Antibody Fv edits against a Mycobacterium heckeshornense OmpA-like domain-containing protein

Target (residues cited without a prefix): MPLPTTHVFHHPFQPHPRGHRTLKQGGLIHREHPTHITVNGYSDNTGDDAVNVSLSDNRANSVADFLIAKGVTGDRITAKGMGAANPVAGNDTPEGRARNRRVEIVVS

Starting Fv (heavy chain H: and light chain L:, each numbered sequentially): VH: DVQLQESGPGLVKPSQSLSLTCSVTGYSIRDYGRGNWIRQFPGNKLEWMGYINEQGRILYNPSLKNRVSITRDTSKNQFFLKLNSVTAEDTARYYCTRSRPGRDYWGQGTLVTVSA VL: DIVMTQSQKFMSTSVGDRVSITCKASQNVDSFLAWYQQKPGQSPKLLIYSASLRQTGVPDRFTGSGSGTDFTLTINNMKSEDLADYFCQQNSNGTITFGAGTKLELK

Modelled complex:
């Protein structure tokens, strides 16, 4: 297995040509290399933990549903809401919170 | 084909607990997605009660949080609703659903009447 | 709690018409908005998800638009089989709430 590859998409994810091309370039839609795809959704740290997990799960599901619509089988995908875990920026500014509201796609 | 089937008692007495089973075929509840319980009251109002997802994570409607529990048995491909301390206002058609954006499945629903 | 308001409970329409059903969220729900159709004696059926994406098998005369707080379901070339209740639903904050519904009726 090649090393895991991570792709980051900021909310809101919208199905459009740039998003589709990025996912194809990462090999996510490639049918001849059956990799496992983990879709981790993240929120900022505002709000209740359980709500943040569900919100981040929604983000992950949006990306997973796009992948399925493009031919990835559901048994190749794990989609998981991580809530406010693993921030990539400070949550004390609007800009940092926007960076944390993201989806990471890990190919392994 | 995916099918969800609700089962359980159709009549429950006030102050008792309502317990329902959702039996799922054609799709593993270990596959990504949410198993929801949604009820529809007389007059057609829809109320989401909560979900359990493929990771076993649960979210409840805050208005029902003290009365509702949702569990699952992955070996039987089933998930469950328990609603405690029911009153006549809990009379509704109860649906189980397997939802994710773009692929949404509903059972036929089961009518539960709360009456003395 | 996010309140979803469908201000028109009933709408009178005719076959062939263009019908627009509105839904307003009490706070920003981004594009986490779905539309459901329900006919008498049936379970709700998903028509539109993510505000504008049609579920498989839904005719293209159904379109969804909007984002944030204001959403519209449009039916072009209304057909008799489209007479039903229509509900909007949000799931943006982890919880799910439905509008009270809009019933399409013949004039």
């Amino acid at each position: 297995m090649p090393l895991p590859t991570t792709h980051v998409f900021h909310h809101p994810f919208q199905p459009h040509p740039r998003g589709h091309r990025t996912l194809k370039q990462g090999g996510l839609i490639h049918r001849e290399h059956p990799t496992h795809i983990t879709v981790n959704g993240y929120s900022d740290n505002t709000g209740d933990d359980a709500v943040n997990v569900s919100l981040s799960d929604n983000r992950a599901n949006s990306v997973a549903d796009f992948l399925i619509a493009k031919g990835v089988t559901g048994d190749r995908i794990t989609a998981k809401g991580m809530g406010a875990a693993n921030p990539v920026a400070g949550n004390d500014t609007p800009e940092g919170r926007a960076r944390n509201r993201r989806v990471e796609i890990v190919v392994s | 084909d995916v099918q969800l089937q609700e089962s359980g008692p159709g009549l429950v007495k006030p102050s008792q607990s309502l317990s329902l089973t959702c039996s799922v075929t054609g799709y593993s509840i270990r596959d990504y997605g949410r198993g929801n319980w949604i009820r529809q009251f007389p007059g057609n109002k829809l109320e989401w009660m909560g979900y359990i997802n493929e990771q076993g994570r649960i979210l409840y409607n805050p208005s029902l949080k003290n009365r509702v529990s949702i569990t699952r048995d992955t070996s039987k491909n089933q998930f469950f609703l328990k609603l405690n301390s029911v009153t006549a206002e809990d009379t509704a058609r109860y649906y189980c659903t397997r939802s994710r954006p773009g692929r949404d499945y509903w059972g036929q629903g089961t009518l539960v009447t709360v009456s003395a | 709690d996010i309140v979803m308001t469908q201000s028109q409970k009933f709408m009178s329409t005719s076959v062939g018409d263009r019908v627009s059903i509105t839904c307003k969220a009490s706070q920003n729900v981004d594009s986490f908005l779905a539309w459901y159709q329900q006919k008498p004696g049936q379970s709700p059926k998903l028509l539109i998800y993510s505000a504008s994406l049609r579920q498989t098998g839904v005719p293209d005369r159904f379109t969804g638009s909007g984002s944030g707080t204001d959403f519209t379901l449009t039916i072009n070339n209304m057909k008799s089989e489209d007479l039903a209740d229509y509900f909007c639903q949000q799931n943006s904050n982890g919880t799910i709430t439905f509008g009270a519904g809009t019933k399409l009726e013949l004039k």

All structures and binding outcomes here were computed, and none came from an assay.

1. The first trial applied L:D30E/L:S31N to CDR-L1. L:D30 had hydrogen-bonded to target H11, while L:S31 had no stable contact. The variant was predicted to keep about the affinity of the starting design, which remained the incumbent (the best design so far). L:E30 kept the bond and added packing against target H11, and L:N31 grazed P15, apparently to little benefit.

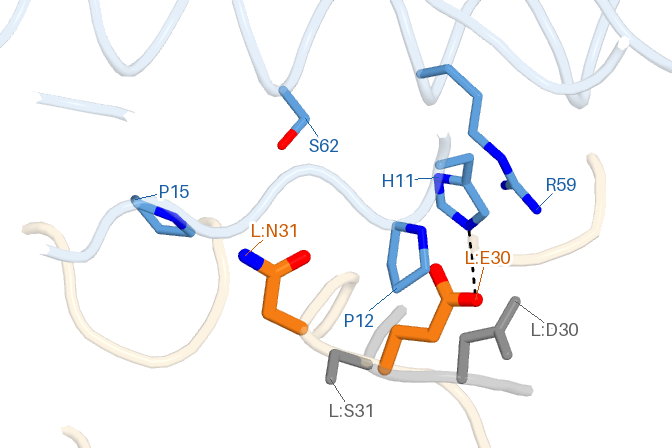
L:D30E/L:S31N near target H11, P12 and P15, with old side chains gray, new ones orange and target residues blue. Dashes in these pictures mark polar contacts in a single prediction; some don't hold up in repeat predictions, and the text doesn't count them.

2. H:R34E/H:R100I replaced two arginines. In CDR-H1, H:R34 had hydrogen-bonded to S54 and N58 and formed a salt bridge with D57; in CDR-H3, H:R100 had only brushed D65. Predicted binding suffered badly, and both edits were dropped. No reliable pose emerged. Glutamate facing D57 would probably turn attraction into repulsion, although the two edits' effects could not be separated.

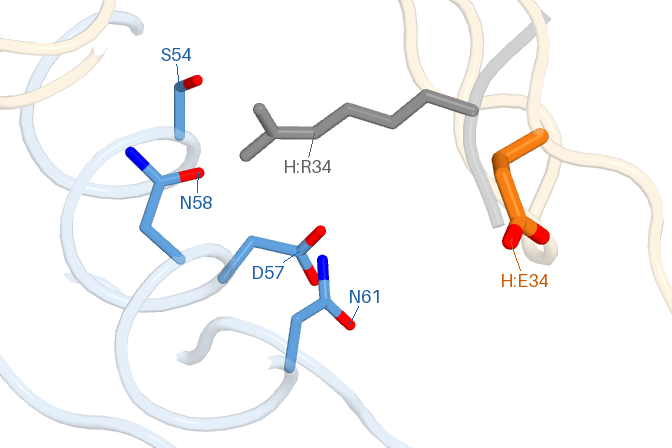
H:R34E overlaid on the earlier pose, with target S54, D57 and N58.

3. H:N53S/L:G94I changed CDR-H2 and CDR-L3. H:N53 had lightly touched D57, and the L:G94 backbone had hydrogen-bonded to S54. The mutant looked like a step backward in the model and was set aside. Its placement was uncertain. A branched side chain may not have fitted where glycine approached the target helix, but H:N53S could also have contributed.

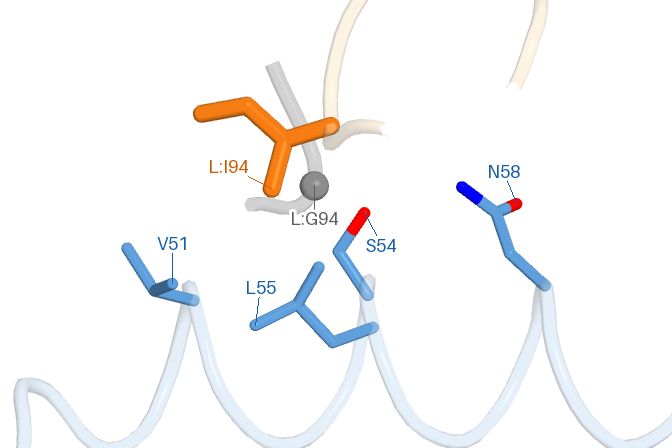
L:G94I beside target V51, S54, L55 and N58.

4. L:G94L altered only the glycine whose backbone bonded to S54. Computationally, this variant bound far less favorably than the incumbent and was discarded. It could not be placed with confidence. Like the isoleucine result, this suggested a need for glycine's small size or backbone freedom.

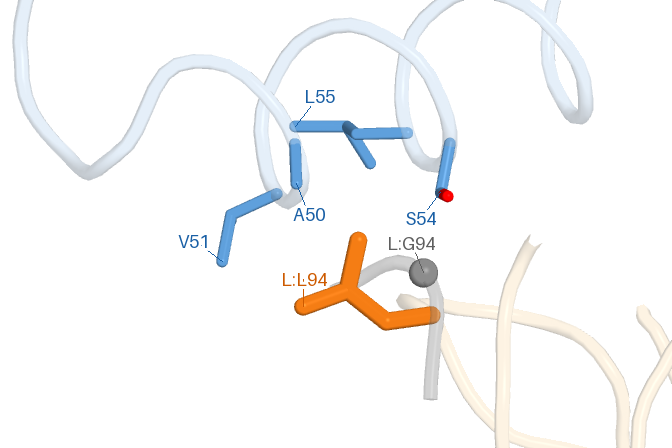
L:G94L beside target A50, V51, S54 and L55.

5. H:R100T put a short polar residue in place of the arginine that brushed D65. The predicted effect on binding was unfavorable, so arginine stayed. There was no dependable pose, and so faint a contact hardly explained the loss. Arginine may have supported the loop or supplied useful charge near D65.

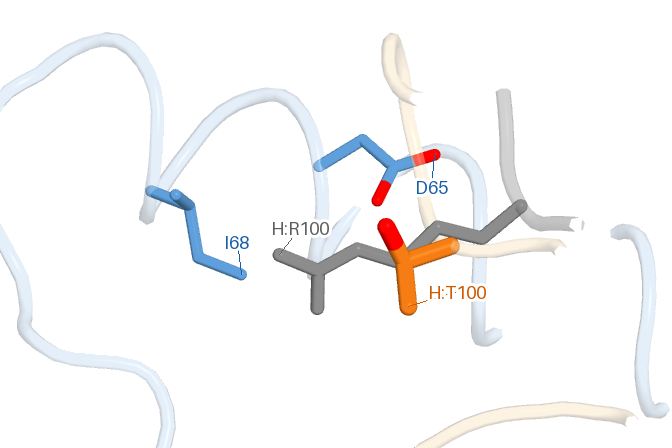
H:R100T overlaid on the earlier pose, with target D65 and I68.

6. H:Y32W/H:R34H edited CDR-H1, where H:Y32 had rested against N61 and A79, and H:R34 had engaged S54, D57 and N58. The variant was predicted to lose affinity and was not kept. Its contacts were unresolved. Histidine, shorter and mostly neutral, probably could not reproduce arginine's polar network; tryptophan's own effect was unclear.

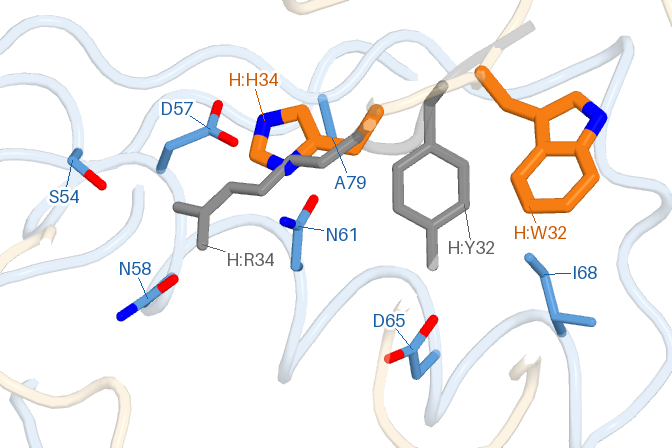
H:Y32W/H:R34H overlaid on the earlier pose, with target S54, D57, N58, N61 and A79.

7. H:Y51T/H:L59Y edited CDR-H2. H:Y51 had packed against S54 and hydrogen-bonded to it, while H:L59 had skimmed A50, V51 and S54. Modelled binding suffered, and the incumbent stood. No trustworthy pose was found. Threonine may have fallen short of S54, or the new tyrosine may have crowded the helix.

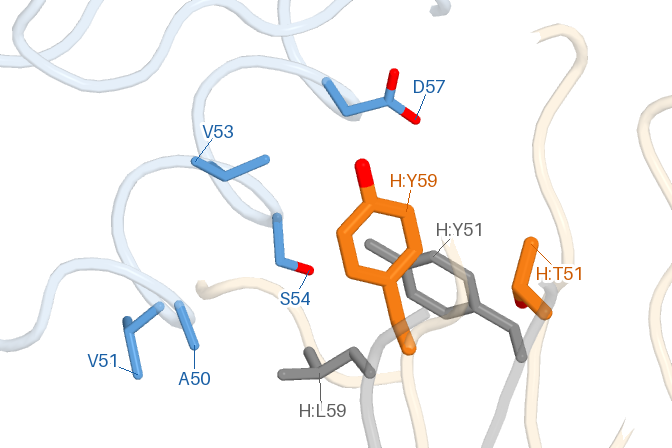
H:Y51T/H:L59Y near target A50, V51 and S54.

8. H:R100L tried a hydrophobic replacement for the arginine at the edge of D65. The mutant looked like a setback in the prediction and was dropped. It had no well-defined pose. Since polar threonine had also lost ground, arginine's charge or length seemed to matter more than its slight contact implied.

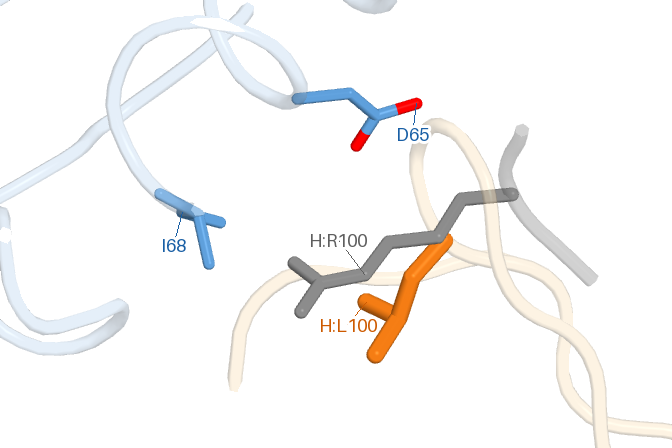
H:R100L overlaid on the earlier pose, with target D65 and I68.

9. H:Y32W/L:S31N recombined two earlier edits. H:Y32 had lain against N61 and A79, and L:S31 had lacked a steady partner. Computationally, the variant bound more favorably and became the incumbent. H:W32 packed against A64, I77 and A79 and hydrogen-bonded to the A79 backbone, while L:N31 only grazed F13, P15 and S62. Elsewhere, H:P101 gained packing with A64, and L:L53 with A69. The larger ring spanning helix and strand was a plausible cause, though neither edit was tested alone.

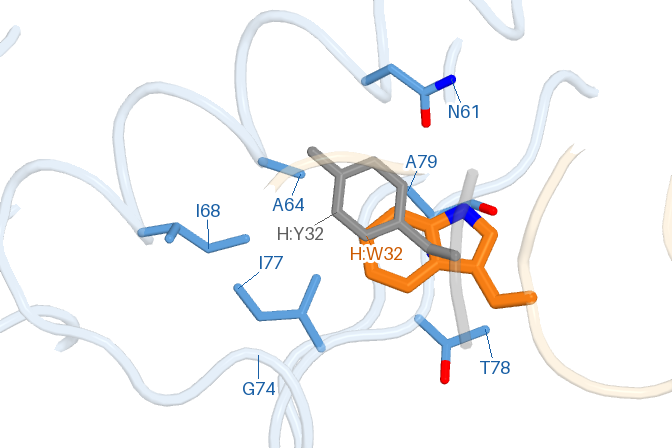
H:Y32W among target N61, A64, I77 and A79.

10. H:W32S removed the ring that contacted A64, I77 and A79. The computed effect on binding was unfavorable, and tryptophan was retained. Serine scarcely reached T78 and A79. The H:G102 backbone gained a hydrogen bond to D65, but H:P101 lost its packing there. The result suggested that this patch rewarded a large aromatic surface.

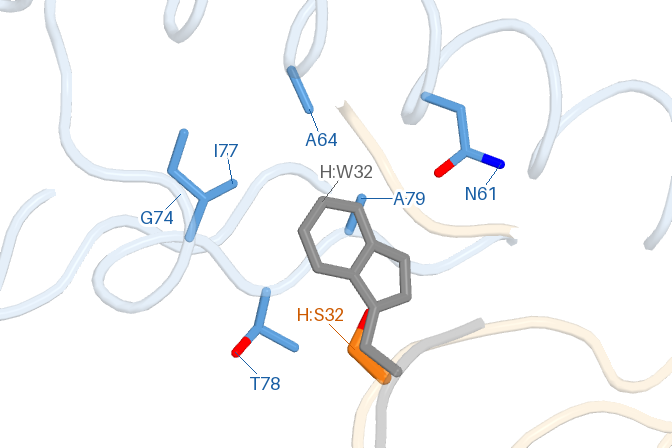
H:W32S near target A64, I77, T78 and A79.

11. H:L59R/L:Y49G replaced a leucine now packed against A50 and V51 and a framework tyrosine lying against D65. The variant was expected to lose affinity, so neither edit was kept. H:R59 hydrogen-bonded to S54 and the A50 backbone, but L:G49 hardly touched D65. Despite some gains elsewhere, H:R34 lost its bond to the S54 backbone, and light-chain packing against S62 and A69 disappeared. The new bonds perhaps could not repay those losses.

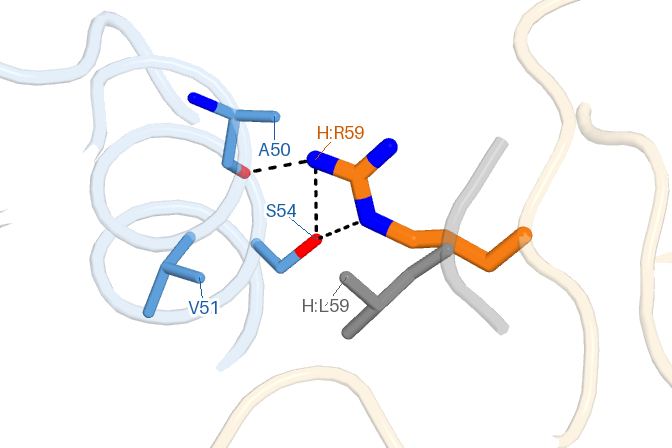
H:L59R beside target A50, V51 and S54.

12. L:F32Y added a hydroxyl to the CDR-L1 ring that sat against target H11, N58 and S62. Predicted binding was essentially unaffected, and the incumbent stayed. Tyrosine kept the N58 and S62 packing but lost target H11, and its hydroxyl apparently found no partner.

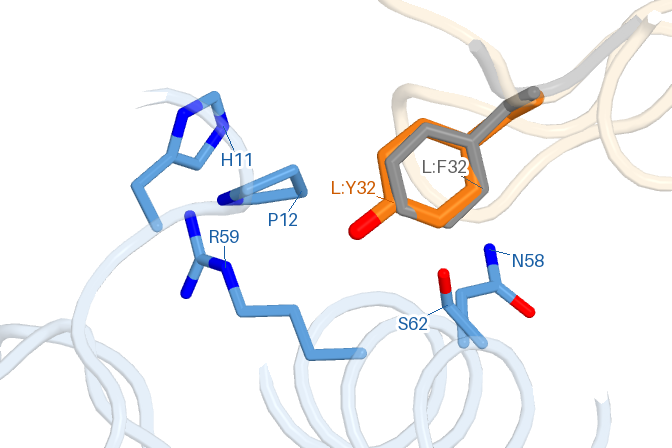
L:F32Y among target H11, N58, R59 and S62.

13. H:D104Y replaced a CDR-H3 aspartate that had no lasting target contact. The mutant looked like an improvement in the model and became the incumbent. H:Y104 hydrogen-bonded to D65, as did the H:G102 backbone. Tyrosine probably helped by reaching that carboxylate with a donor while removing a nearby negative charge.

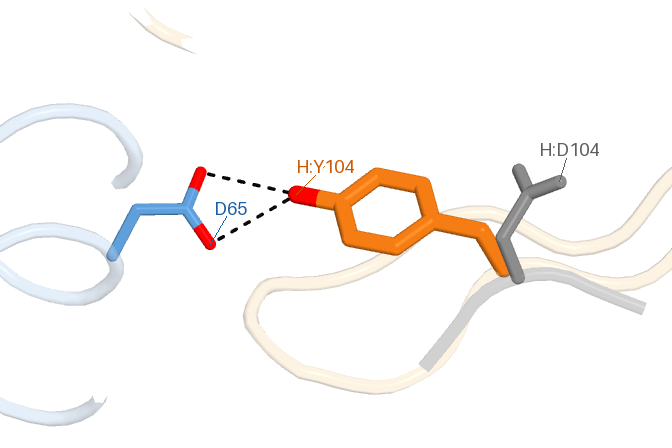
H:D104Y with target D65.

14. H:G102S added a side chain to the CDR-H3 glycine whose backbone bonded to D65. Computationally, the variant bound much less favorably than the incumbent and was rejected. Serine kept that bond, but H:Y104 lost its own bond to D65, and H:R103 lost a salt bridge with D75. The loop may have needed glycine to position those neighbors.

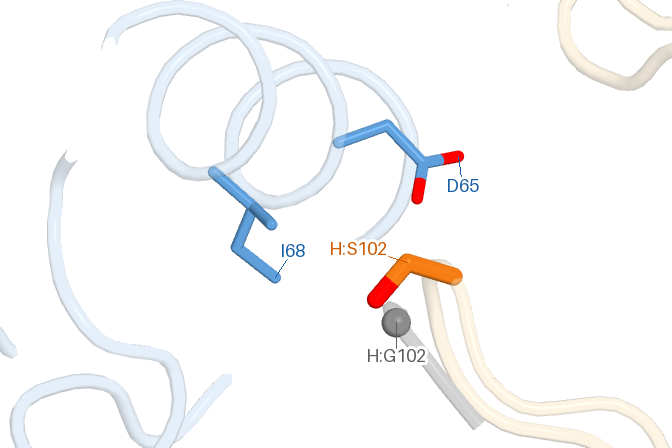
H:G102S near target D65 and I68.

15. L:F32Y/L:Y49R changed two aromatics. L:F32 had packed against target H11, N58, R59 and S62, and L:Y49 against D65. The predicted effect on binding was favorable, and both edits were carried forward. L:R49 kept the packing and added a salt bridge with D65, while L:Y32 hydrogen-bonded to target H11. H:R34 gained packing with D57 and L:L53 with D65, though H:G102 lost its backbone bond. Because L:F32Y alone had been neutral on an earlier incumbent, the salt bridge seemed the likelier cause, but the edits may have cooperated.

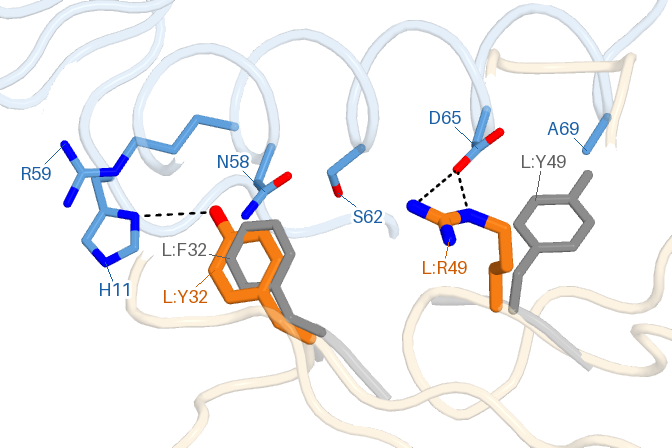
L:F32Y/L:Y49R with target H11, R59, S62 and D65.

16. H:Y104H/L:L53M replaced the tyrosine bonded to D65 and a CDR-L2 leucine resting against D65 and A69. The variant was predicted to lose affinity and was set aside. H:H104 made no stable contact, and L:M53 shifted to F66. Histidine was probably too short to reach D65, though the altered packing may also have mattered.

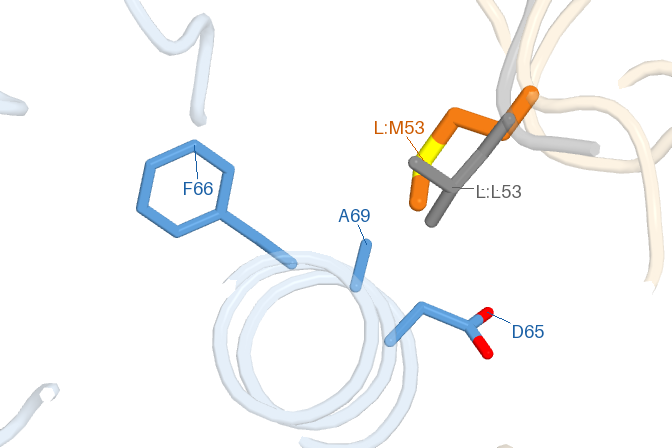
L:L53M near target D65, F66 and A69.

17. H:G102S was tried on the updated incumbent, where the glycine only skimmed D65 and I68. Modelled binding suffered, and glycine stayed. Serine packed against I68, but the H:Y104 bond to D65 vanished again. H:R34 also lost packing with D57, and L:Y32 traded R59 for N58. Losing the same bond twice suggested that serine disturbed the loop.

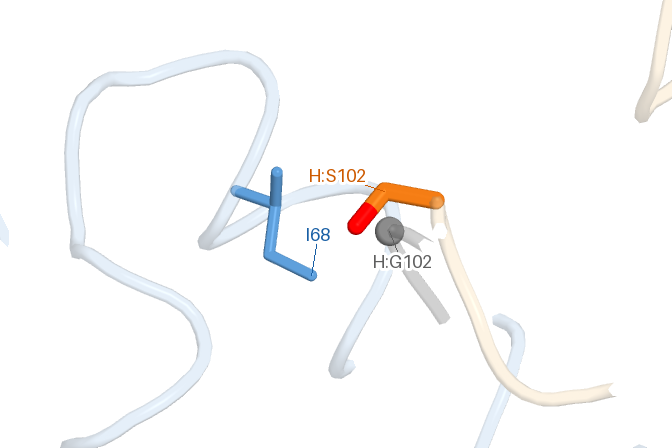
H:G102S beside target I68.

The best design came from trial 15 and carried H:Y32W/H:D104Y/L:S31N/L:F32Y/L:Y49R. It was predicted to bind far better than the start, with a confidently modelled interface.

Final Fv: VH: DVQLQESGPGLVKPSQSLSLTCSVTGYSIRDWGRGNWIRQFPGNKLEWMGYINEQGRILYNPSLKNRVSITRDTSKNQFFLKLNSVTAEDTARYYCTRSRPGRYYWGQGTLVTVSA VL: DIVMTQSQKFMSTSVGDRVSITCKASQNVDNYLAWYQQKPGQSPKLLIRSASLRQTGVPDRFTGSGSGTDFTLTINNMKSEDLADYFCQQNSNGTITFGAGTKLELK

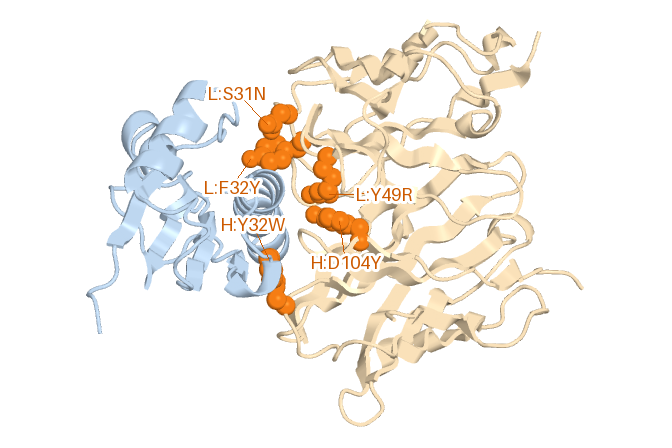
The final complex, with the target pale blue, the binder pale orange and side chains that differ from the start as orange spheres.

Overall, the predictions favored positive charges and hydrogen-bond donors facing the target's acidic residues. H:R34 paired with D57 while bonding to S54 and N58, H:R57 paired with D49, and H:R103 with D75. D65 took both a salt bridge from L:R49 and a hydrogen bond from H:Y104. For packing, they favored tryptophan at H:32 across A64, I77, T78 and A79, and an aromatic at L:32 near target H11 and S62. H:Y51, H:L59, H:P101 and L:L53 lined the helix, while L:D30 bonded to target H11 and the L:N91 backbone to N58.

The predictions disfavored adding side chains at L:G94 or H:G102, shrinking H:W32 to serine, and replacing H:R100 with an uncharged residue. Replacing H:R34, H:Y51, H:L59, H:Y104 or L:L53, or cutting L:49 down to glycine, also fared poorly, though only in paired edits.